# Designing an antibody Fv against YafQ

The surface that the binder covers on YafQ, a bacterial mRNA interferase, consists of a long loop, the strands beside it and a short acidic loop. It offers exposed isoleucines, an aromatic ring, charges of both signs and accessible backbone.

Target sequence: MLIIQTTKQFEKDYKKIFKSGQKDMEKIKKIMTQLANSEQLEEKHRDHILIGNHIGRRECHIESDWLLIYRFIDEDKIRFERTGSHSELFS

Starting Fv: VH: EVQLQESGPGLVKPGGSLSLSCAASGFTLRYRIMSWVRQTPERGLEWVAYIDRLGDVLYAPSTVKGRFTVSRDNAKNTLYLQMNSLTSEDTAVYYCAAHHLKSSGYLAYWGQGTLVTVSS VL: DIQMTQSPASLSASVGDRVTITCRASENIGDDLAWYQQKPGKSPKLLVYNADDLAEGVPSRFSGSGSGTDFSLTISSLQPEDFATYYCQHSSRYTTTFGSGTKLEIK

Predicted complex (target, then binder):
Amino acid sequence: MLIIQTTKQFEKDYKKIFKSGQKDMEKIKKIMTQLANSEQLEEKHRDHILIGNHIGRRECHIESDWLLIYRFIDEDKIRFERTGSHSELFS
Amino acid sequence: EVQLQESGPGLVKPGGSLSLSCAASGFTLRYRIMSWVRQTPERGLEWVAYIDRLGDVLYAPSTVKGRFTVSRDNAKNTLYLQMNSLTSEDTAVYYCAAHHLKSSGYLAYWGQGTLVTVSS
Amino acid sequence: DIQMTQSPASLSASVGDRVTITCRASENIGDDLAWYQQKPGKSPKLLVYNADDLAEGVPSRFSGSGSGTDFSLTISSLQPEDFATYYCQHSSRYTTTFGSGTKLEIK
């Protein structure tokens, strides 16, 4: 299992979604656990290289407009960097 | 000792195909973003593609898309480049390179390079 | 895409000289810049990453500086083995771009 890291901005993003009460946070926890266990996600989650700034970032979909941005660090870590809607992350 | 070694030089006619391999020793490819980079005197260094640790590939726009395929075999510690529909503009020295583990945008280790010549 | 303008294209210098090579990005790339050295018939070698971090095994006479759009590589006291071509590279986009190179020749 990879060591999980988060950024300060991820913690803010997560907390905002949690406090909204509009999303099932068990969905994102399940996906994060699968990624940390090096499991391949189901096709519906569209896990892929994130195009744009900074080589090495990846994106997957918790839901169609609920994204999770992450990257691998060293041999043993995964860092979750952002989560939210397309407009919130790419505005 | 860390080493990357590309397959030997290739000569191919326009429209033909060629496969390159890159064997790594002294480190494992498994955790690395890997790239193919090519070089000519006229165009200098030109990034071709990279493949991440999960096997997803991002290709340089327009010049190689649809003609080149990158793959990796972590069990064999080897990176591959399949080149199809070659033209004289694809003549270059081809390098494989391993990205830096912590600063993944940078090419920490380079192979010695292999010459690909596309000529009638 | 981000263009990298390298200058000078070539430079003649003597052993012991202080040499500075510059690289300019067409837009702000923060510190997402690397420098490589390439000797004739050899592959490139990483010298500097993140604009000012020295790669492992690189002599301390090499240093990088800059941020944003303007970057430089300095060799504080040129050695015979430093005659080579030097390239900058940005890493802030999915398509990485190299500068056209600066050839450093012995005077």

Numbering is sequential along each chain, rather than by an antibody convention. Every structure here is computed, and every effect on binding is a prediction drawn from the modelled interface, not a measurement. Each mutant is built on, and compared with, the best design so far, called the incumbent.

## 1. Heavy 31 and 54

Arginine in place of heavy Tyr31, with isoleucine in place of heavy Leu54, probably makes a much worse binder. In the starting design, Tyr31 of CDR-H1 rests against target Glu75, and Leu54 of CDR-H2 against target Arg58 and Phe72. The mutant cannot be placed reliably on YafQ, so its contacts are unknown. The starting design remains the incumbent.

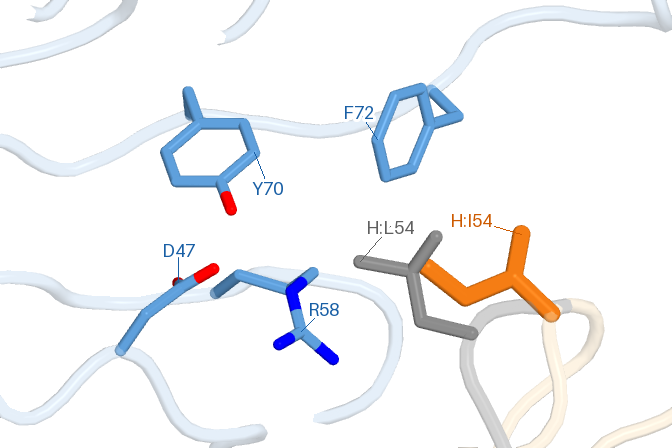
Isoleucine in place of heavy Leu54 near target Arg58 and Phe72, with the old side chain gray, the new one orange and target residues blue. Here and below, any dashes link polar atoms that lie close in one sampled model; only those that persist from model to model count as bonds in the text.

## 2. Heavy 53 and 102, light 91

If histidine is introduced in place of heavy Arg53, arginine in place of heavy Lys102 and arginine in place of light Ser91, the predicted result is severe impairment. Arg53 lies against target Phe72 and hydrogen-bonds to the backbone of target Asp74, a reach histidine may lack. Lys102 also meets Asp74, while Ser91 only grazes target His54 and Ile55. No dependable complex emerges to separate these effects, and all are discarded.

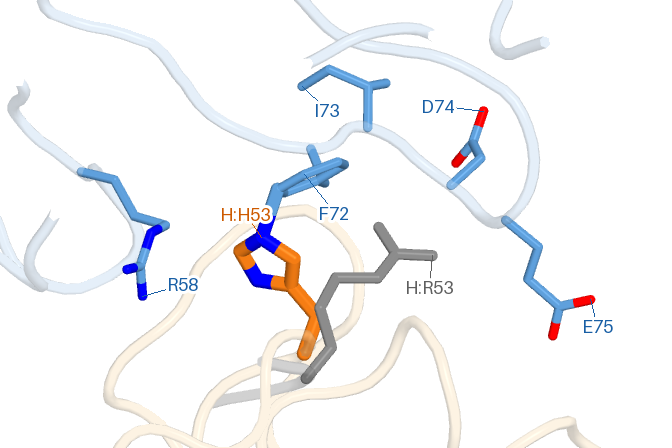
Histidine in place of heavy Arg53, with target Phe72, Asp74 and Glu75.

## 3. Heavy 104

The mutant with proline in place of heavy Ser104 has higher predicted affinity than the incumbent. The serine, in CDR-H3, hydrogen-bonds to target Arg71 and the backbone of target Ile55; proline gives up these bonds and rests against Arg71. Its ring restricts the backbone, so a stiffer loop may outweigh the lost polar contacts. Pro104 is carried forward.

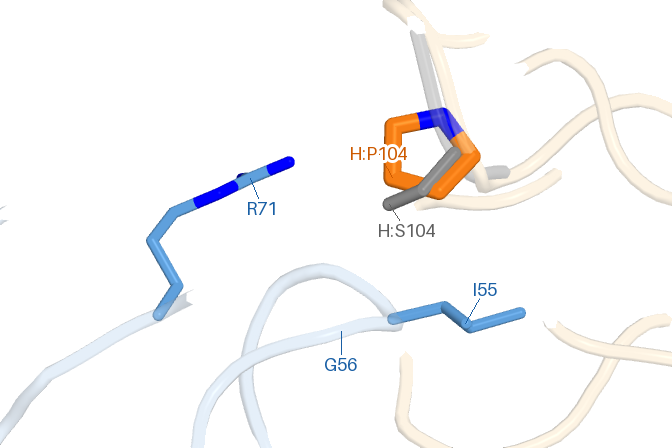
Proline in place of heavy Ser104, with target Ile55, Gly56 and Arg71.

## 4. Heavy 31 and 54

With phenylalanine in place of both heavy Tyr31 and heavy Leu54, predicted binding is greatly reduced. One mutation removes a hydroxyl near target Glu75, and the other puts a rigid ring where leucine meets target Arg58 and Phe72. Crowding is plausible, but the mutant's position is too uncertain to show it. Neither is kept.

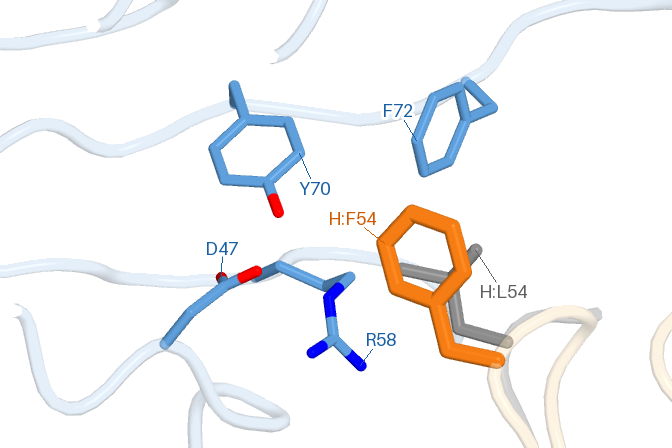
Phenylalanine in place of heavy Leu54, with target Arg58, Tyr70 and Phe72.

## 5. Heavy 56, light 91 and 93

Glutamate in place of heavy Asp56, glycine in place of light Ser91 and lysine in place of light Arg93 together probably make a better binder. The longer acid keeps the salt bridge to target Arg58 and the contact with target Ile49, while also reaching target His48 and hydrogen-bonding to the Ile49 backbone. Both CDR-L3 positions still only skim the long loop. All three mutations enter the incumbent, with their separate contributions unresolved.

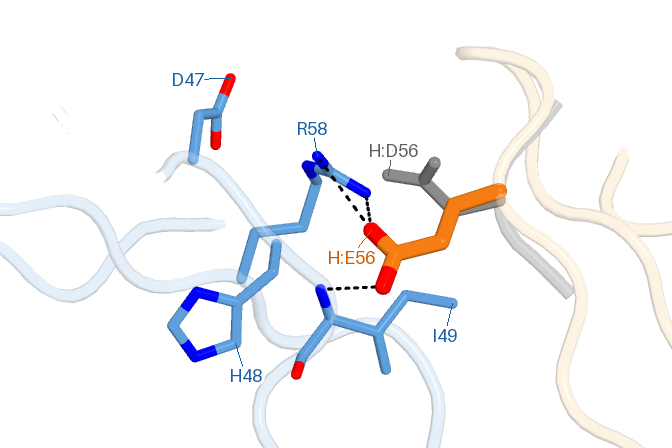
Glutamate in place of heavy Asp56, with target His48, Ile49 and Arg58.

## 6. Heavy 52, light 91

If glutamine is put in place of heavy Asp52 and leucine in place of light Gly91, binding is expected to suffer badly. Asp52 touches target Ile49 and forms a salt bridge with target Arg58, which a neutral amide cannot reproduce. Leucine also adds bulk beside target Ile55. Either could explain why no settled binding mode appears, and both are dropped.

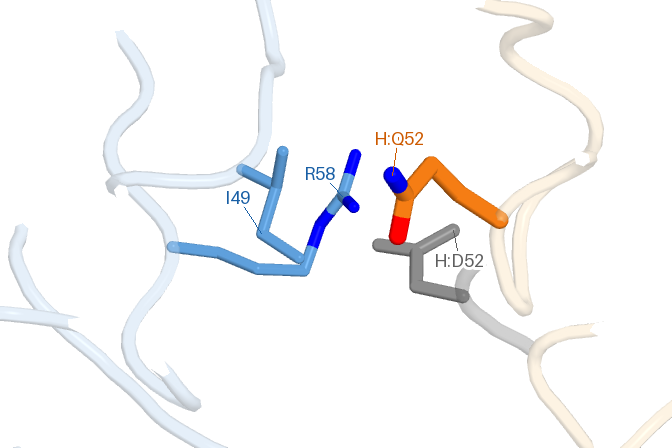
Glutamine in place of heavy Asp52, with target Ile49 and Arg58.

## 7. Heavy 33

The mutant with tyrosine in place of heavy Ile33 has lower predicted affinity. The CDR-H1 isoleucine just brushes target Ile55 and Gly56, whereas tyrosine presses against Gly56 and hydrogen-bonds to its backbone. These added contacts do not explain the decline, though the ring may be awkward to accommodate. Ile33 stays.

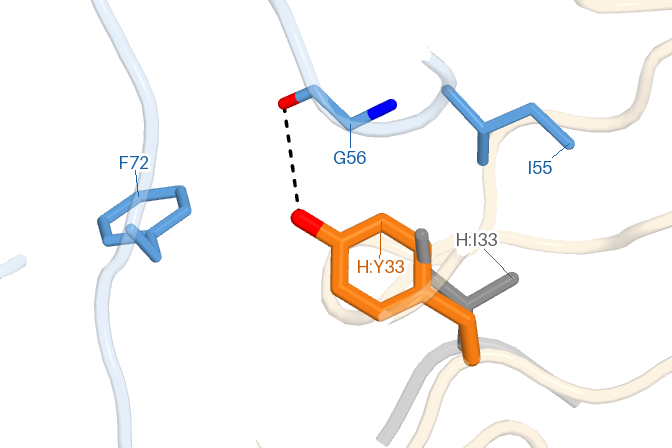
Tyrosine in place of heavy Ile33, with target Ile55, Gly56 and Phe72.

## 8. Heavy 31 and 53

With phenylalanine in place of heavy Tyr31 and aspartate in place of heavy Arg53, predicted binding falls sharply. Aspartate would bring a short, negative side chain toward target Asp74 and Glu75, in exchange for arginine's backbone hydrogen bond and contact with target Phe72. Repulsion is a reasonable inference, but the complex is unresolved and the lost Tyr31 hydroxyl may also matter. The incumbent stands.

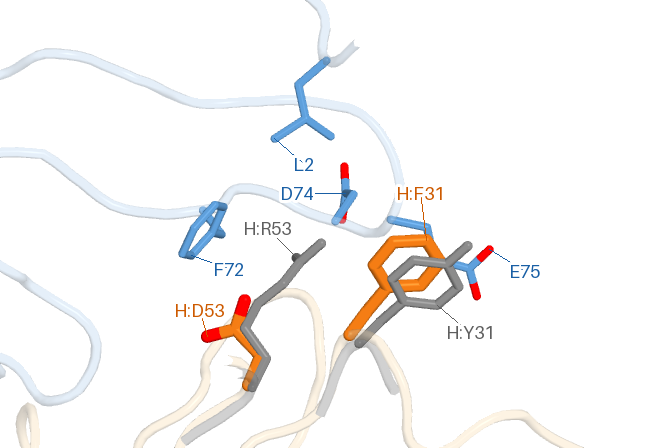
Phenylalanine in place of heavy Tyr31 and aspartate in place of heavy Arg53, laid onto the earlier design's pose, with target Phe72, Asp74 and Glu75.

## 9. Heavy 50, light 93

Phenylalanine in place of heavy Tyr50, with histidine in place of light Lys93, probably gives a far weaker binder. Tyr50 of CDR-H2 lies against target Ile49 and Ile55, and Lys93 lightly touches target Gly52, Asn53 and Ile55. Phenylalanine retains the ring, so these contacts offer no clear reason why the mutant lacks a credible placement. It is set aside.

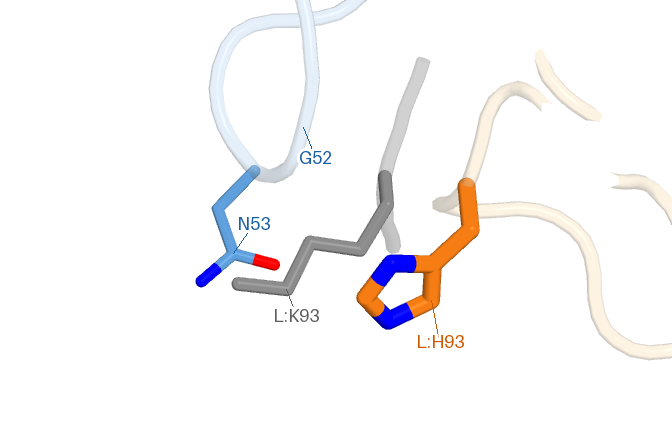
Histidine in place of light Lys93, with target Gly52 and Asn53.

## 10. Light 29 and 94

If valine is introduced in place of light Ile29 and glycine in place of light Tyr94, the prediction is an improvement. Position 29, in CDR-L1, makes no lasting target contact in either form. Position 94 trades its contact with target Ile51 for a backbone hydrogen bond to target Asn53, and light Lys93 gains backbone bonds to target Gly52 and Asn53. Glycine's flexibility may let the loops pair more closely, though valine could help indirectly. Both are retained.

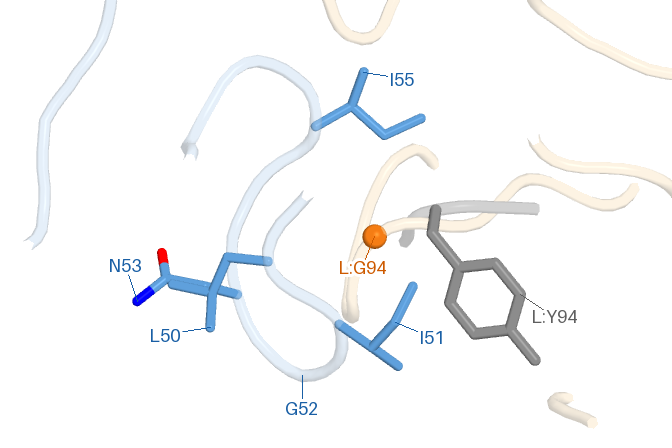
Glycine in place of light Tyr94, with target Ile51, Gly52 and Asn53.

## 11. Light 32

The mutant with glutamate in place of light Asp32 is similar to the incumbent in predicted affinity. Either acid hydrogen-bonds from CDR-L1 to target His54. Glutamate also leans against that histidine, and heavy Pro104 gains contact with target Ile55, without evident benefit. Both lengths seem to serve, and Asp32 remains.

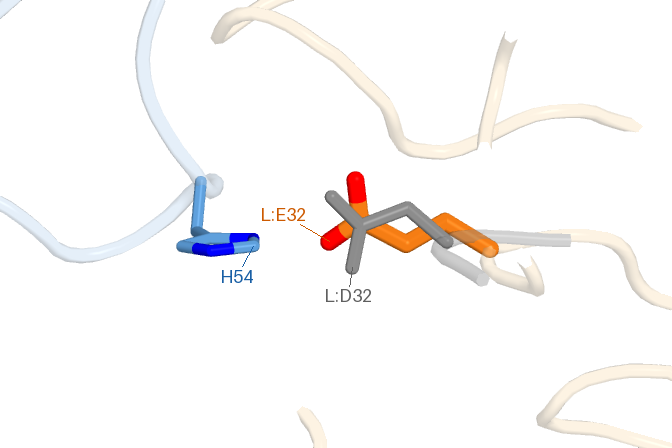
Glutamate in place of light Asp32, with target His54.

## 12. Heavy 53, light 95

With serine in place of heavy Arg53 and glutamine in place of light Thr95, predicted binding is much diminished, and the docking becomes uncertain. Serine is probably too short to span target Phe72 and the Asp74 backbone, while Thr95 only grazes target Ile55. Histidine, aspartate and serine at heavy 53 all accompany large losses, which implicates arginine's reach and charge without isolating them. Neither mutation is adopted.

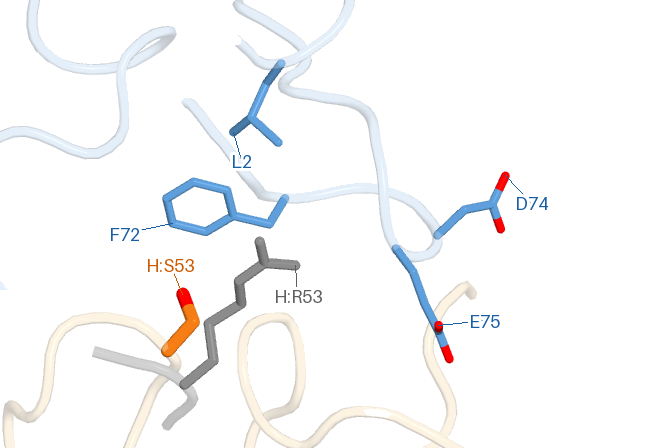
Serine in place of heavy Arg53, with target Phe72, Asp74 and Glu75.

## 13. Heavy 52 and 104

Methionine in place of heavy Asp52, with threonine in place of heavy Pro104, probably makes a far poorer binder. Methionine cannot form the salt bridge to target Arg58, and threonine removes the ring that rests on target Arg71. The modelled complex is too doubtful to apportion the loss, and the incumbent is unchanged.

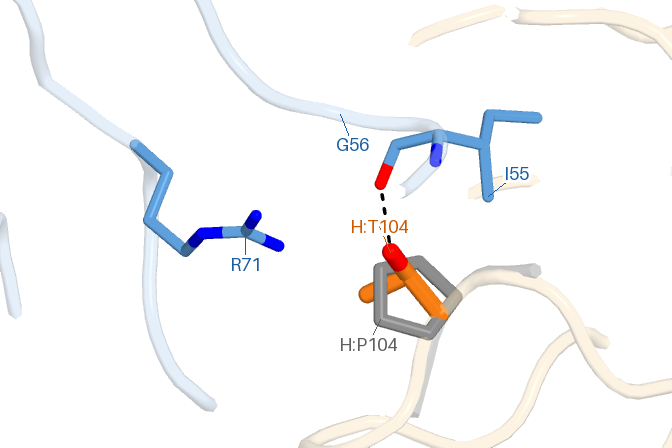
Threonine in place of heavy Pro104, with target Ile55, Gly56 and Arg71.

## 14. Heavy 50 and 99

If phenylalanine is put in place of heavy Tyr50 and tryptophan in place of heavy His99, a large impairment is predicted. Tyr50 sits against target Ile55, which His99 of CDR-H3 scarcely reaches. Tryptophan may crowd this spot, although Phe50 also appears in the ninth mutant, which likewise has no reliable placement. Both mutations are rejected.

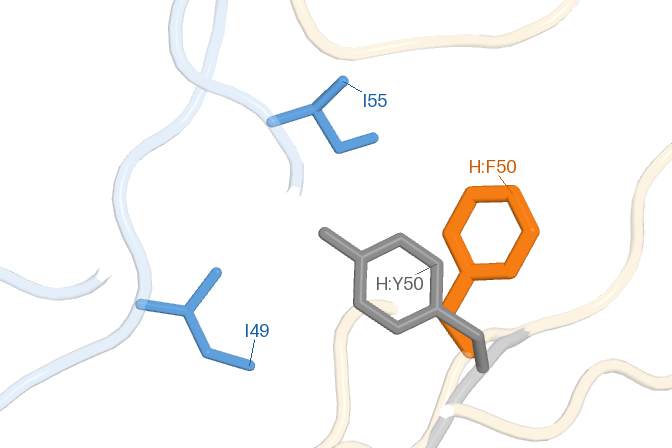
Phenylalanine in place of heavy Tyr50, with target Ile49 and Ile55.

## 15. Heavy 52 and 101

The mutant with glutamine in place of heavy Asp52 and glutamate in place of heavy Leu101 has much lower predicted affinity. Gln52 still touches target Ile49 but loses the salt bridge to target Arg58. Glu101, in CDR-H3, keeps leucine's contact with target Asp74 but sets like charges together. Heavy Glu56 also loses target His48 and its bond to the Ile49 backbone, and heavy Leu58 loses target Ile51, suggesting that CDR-H2 loosens. Neither mutation is kept.

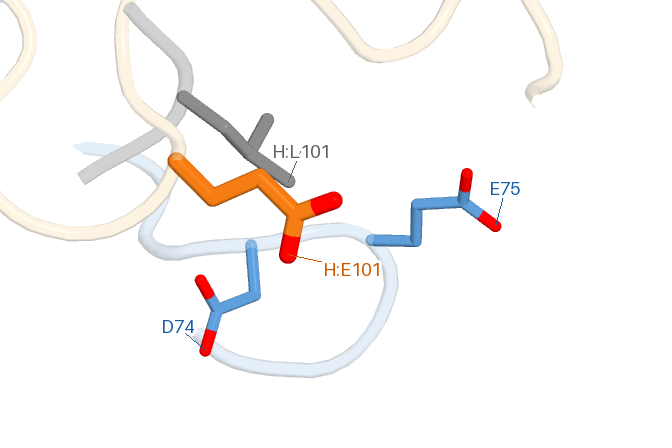
Glutamate in place of heavy Leu101, with target Asp74 and Glu75.

## 16. Heavy 56

With aspartate restored in place of heavy Glu56, predicted binding is essentially unaltered. The contact with target His48 and the bond to the target Ile49 backbone disappear, but the Ile49 packing and the salt bridge to target Arg58 persist. Length thus seems to matter little, and the fifth mutant's gain may owe more to its light-chain mutations. Glu56 stays.

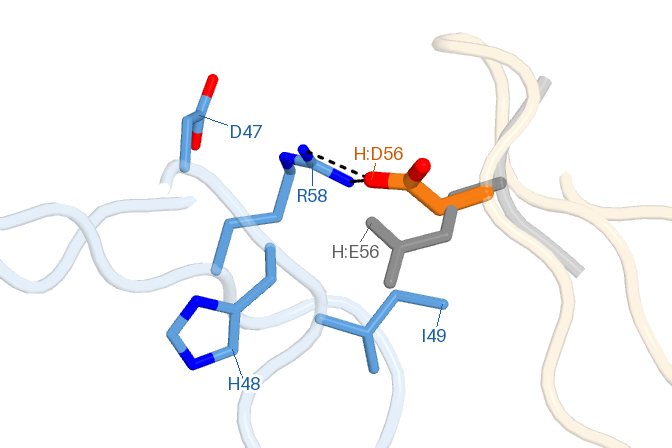
Aspartate in place of heavy Glu56, with target His48, Ile49 and Arg58.

## 17. Heavy 29 and 102

Isoleucine in place of heavy Leu29, with glutamate in place of heavy Lys102, probably makes a stronger binder. Position 29, in CDR-H1, has no persistent target contact before or after. Position 102, in CDR-H3, exchanges a salt bridge with target Asp74 for a like-charge approach, but its backbone now hydrogen-bonds to target Arg71. That bond, or an indirect effect of Ile29, may outweigh the repulsion. Both are carried forward.

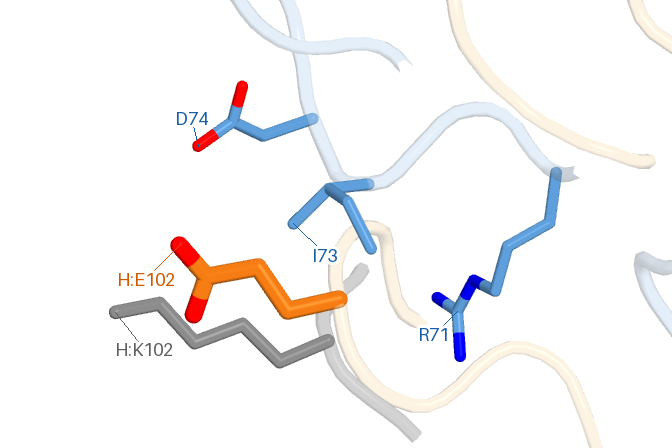
Glutamate in place of heavy Lys102, with target Arg71, Ile73 and Asp74.

## 18. Heavy 54

If isoleucine alone is introduced in place of heavy Leu54, the expected result is impairment. Both isomers lie against target Arg58 and Phe72, so the contacts do not explain the difference; leucine's shape may simply fit better. The loss is smaller than in the first mutant, hinting that heavy Arg31 contributes there, although the backgrounds differ. Leu54 is retained.

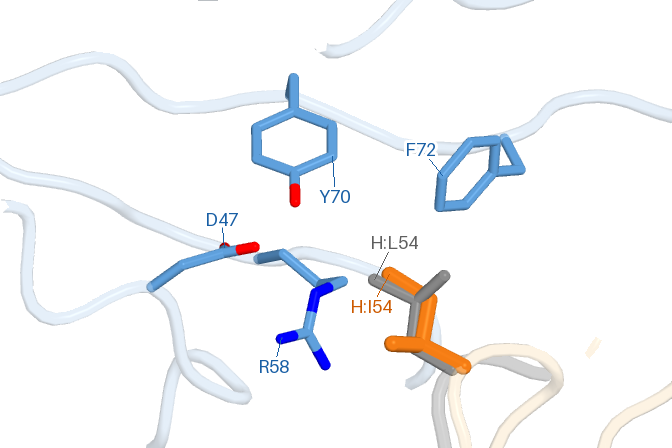
Isoleucine in place of heavy Leu54, with target Arg58, Tyr70 and Phe72.

## What YafQ asks of a binder

The best design is the seventeenth mutant, with a confidently modelled interface and far better predicted binding than the start. It carries heavy Ile29, Glu56, Glu102 and Pro104, and light Val29, Gly91, Lys93 and Gly94.

Final Fv: VH: EVQLQESGPGLVKPGGSLSLSCAASGFTIRYRIMSWVRQTPERGLEWVAYIDRLGEVLYAPSTVKGRFTVSRDNAKNTLYLQMNSLTSEDTAVYYCAAHHLESPGYLAYWGQGTLVTVSS VL: DIQMTQSPASLSASVGDRVTITCRASENVGDDLAWYQQKPGKSPKLLVYNADDLAEGVPSRFSGSGSGTDFSLTISSLQPEDFATYYCQHGSKGTTTFGSGTKLEIK

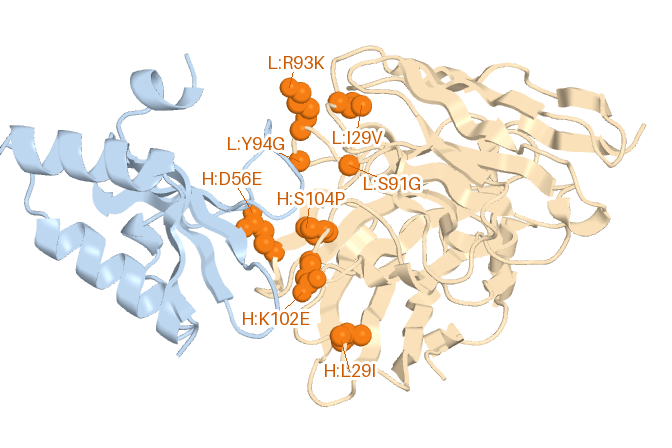
The final complex, with the target pale blue, the binder pale orange and side chains that differ from the start as orange spheres.

The predictions favor acids facing target Arg58: aspartate at heavy 52, and aspartate or glutamate at heavy 56. Around target Phe72 they favor leucine at heavy 54 and arginine at heavy 53, which also reaches the Asp74 backbone. Target Arg71 suits proline at heavy 104 and a backbone bond from heavy 102. Along the long loop, they favor glycine at light 91 and 94, backbone pairing with target Gly52, Asn53 and Ile55, and either acid at light 32 for target His54. Heavy Tyr31, Tyr50, Leu58 and Leu101 supply packing against target Glu75, Ile55, Ile51 and Asp74, respectively.

The predictions disfavor tyrosine at heavy 33 and isoleucine at heavy 54. Less certainly, because these mutations never occur alone, they argue against neutralizing heavy 52, replacing heavy Arg53 or either contacting tyrosine, adding bulk at light 91 or heavy 99, and placing an acid at heavy 101. Added contacts do not by themselves ensure better predicted binding to this surface.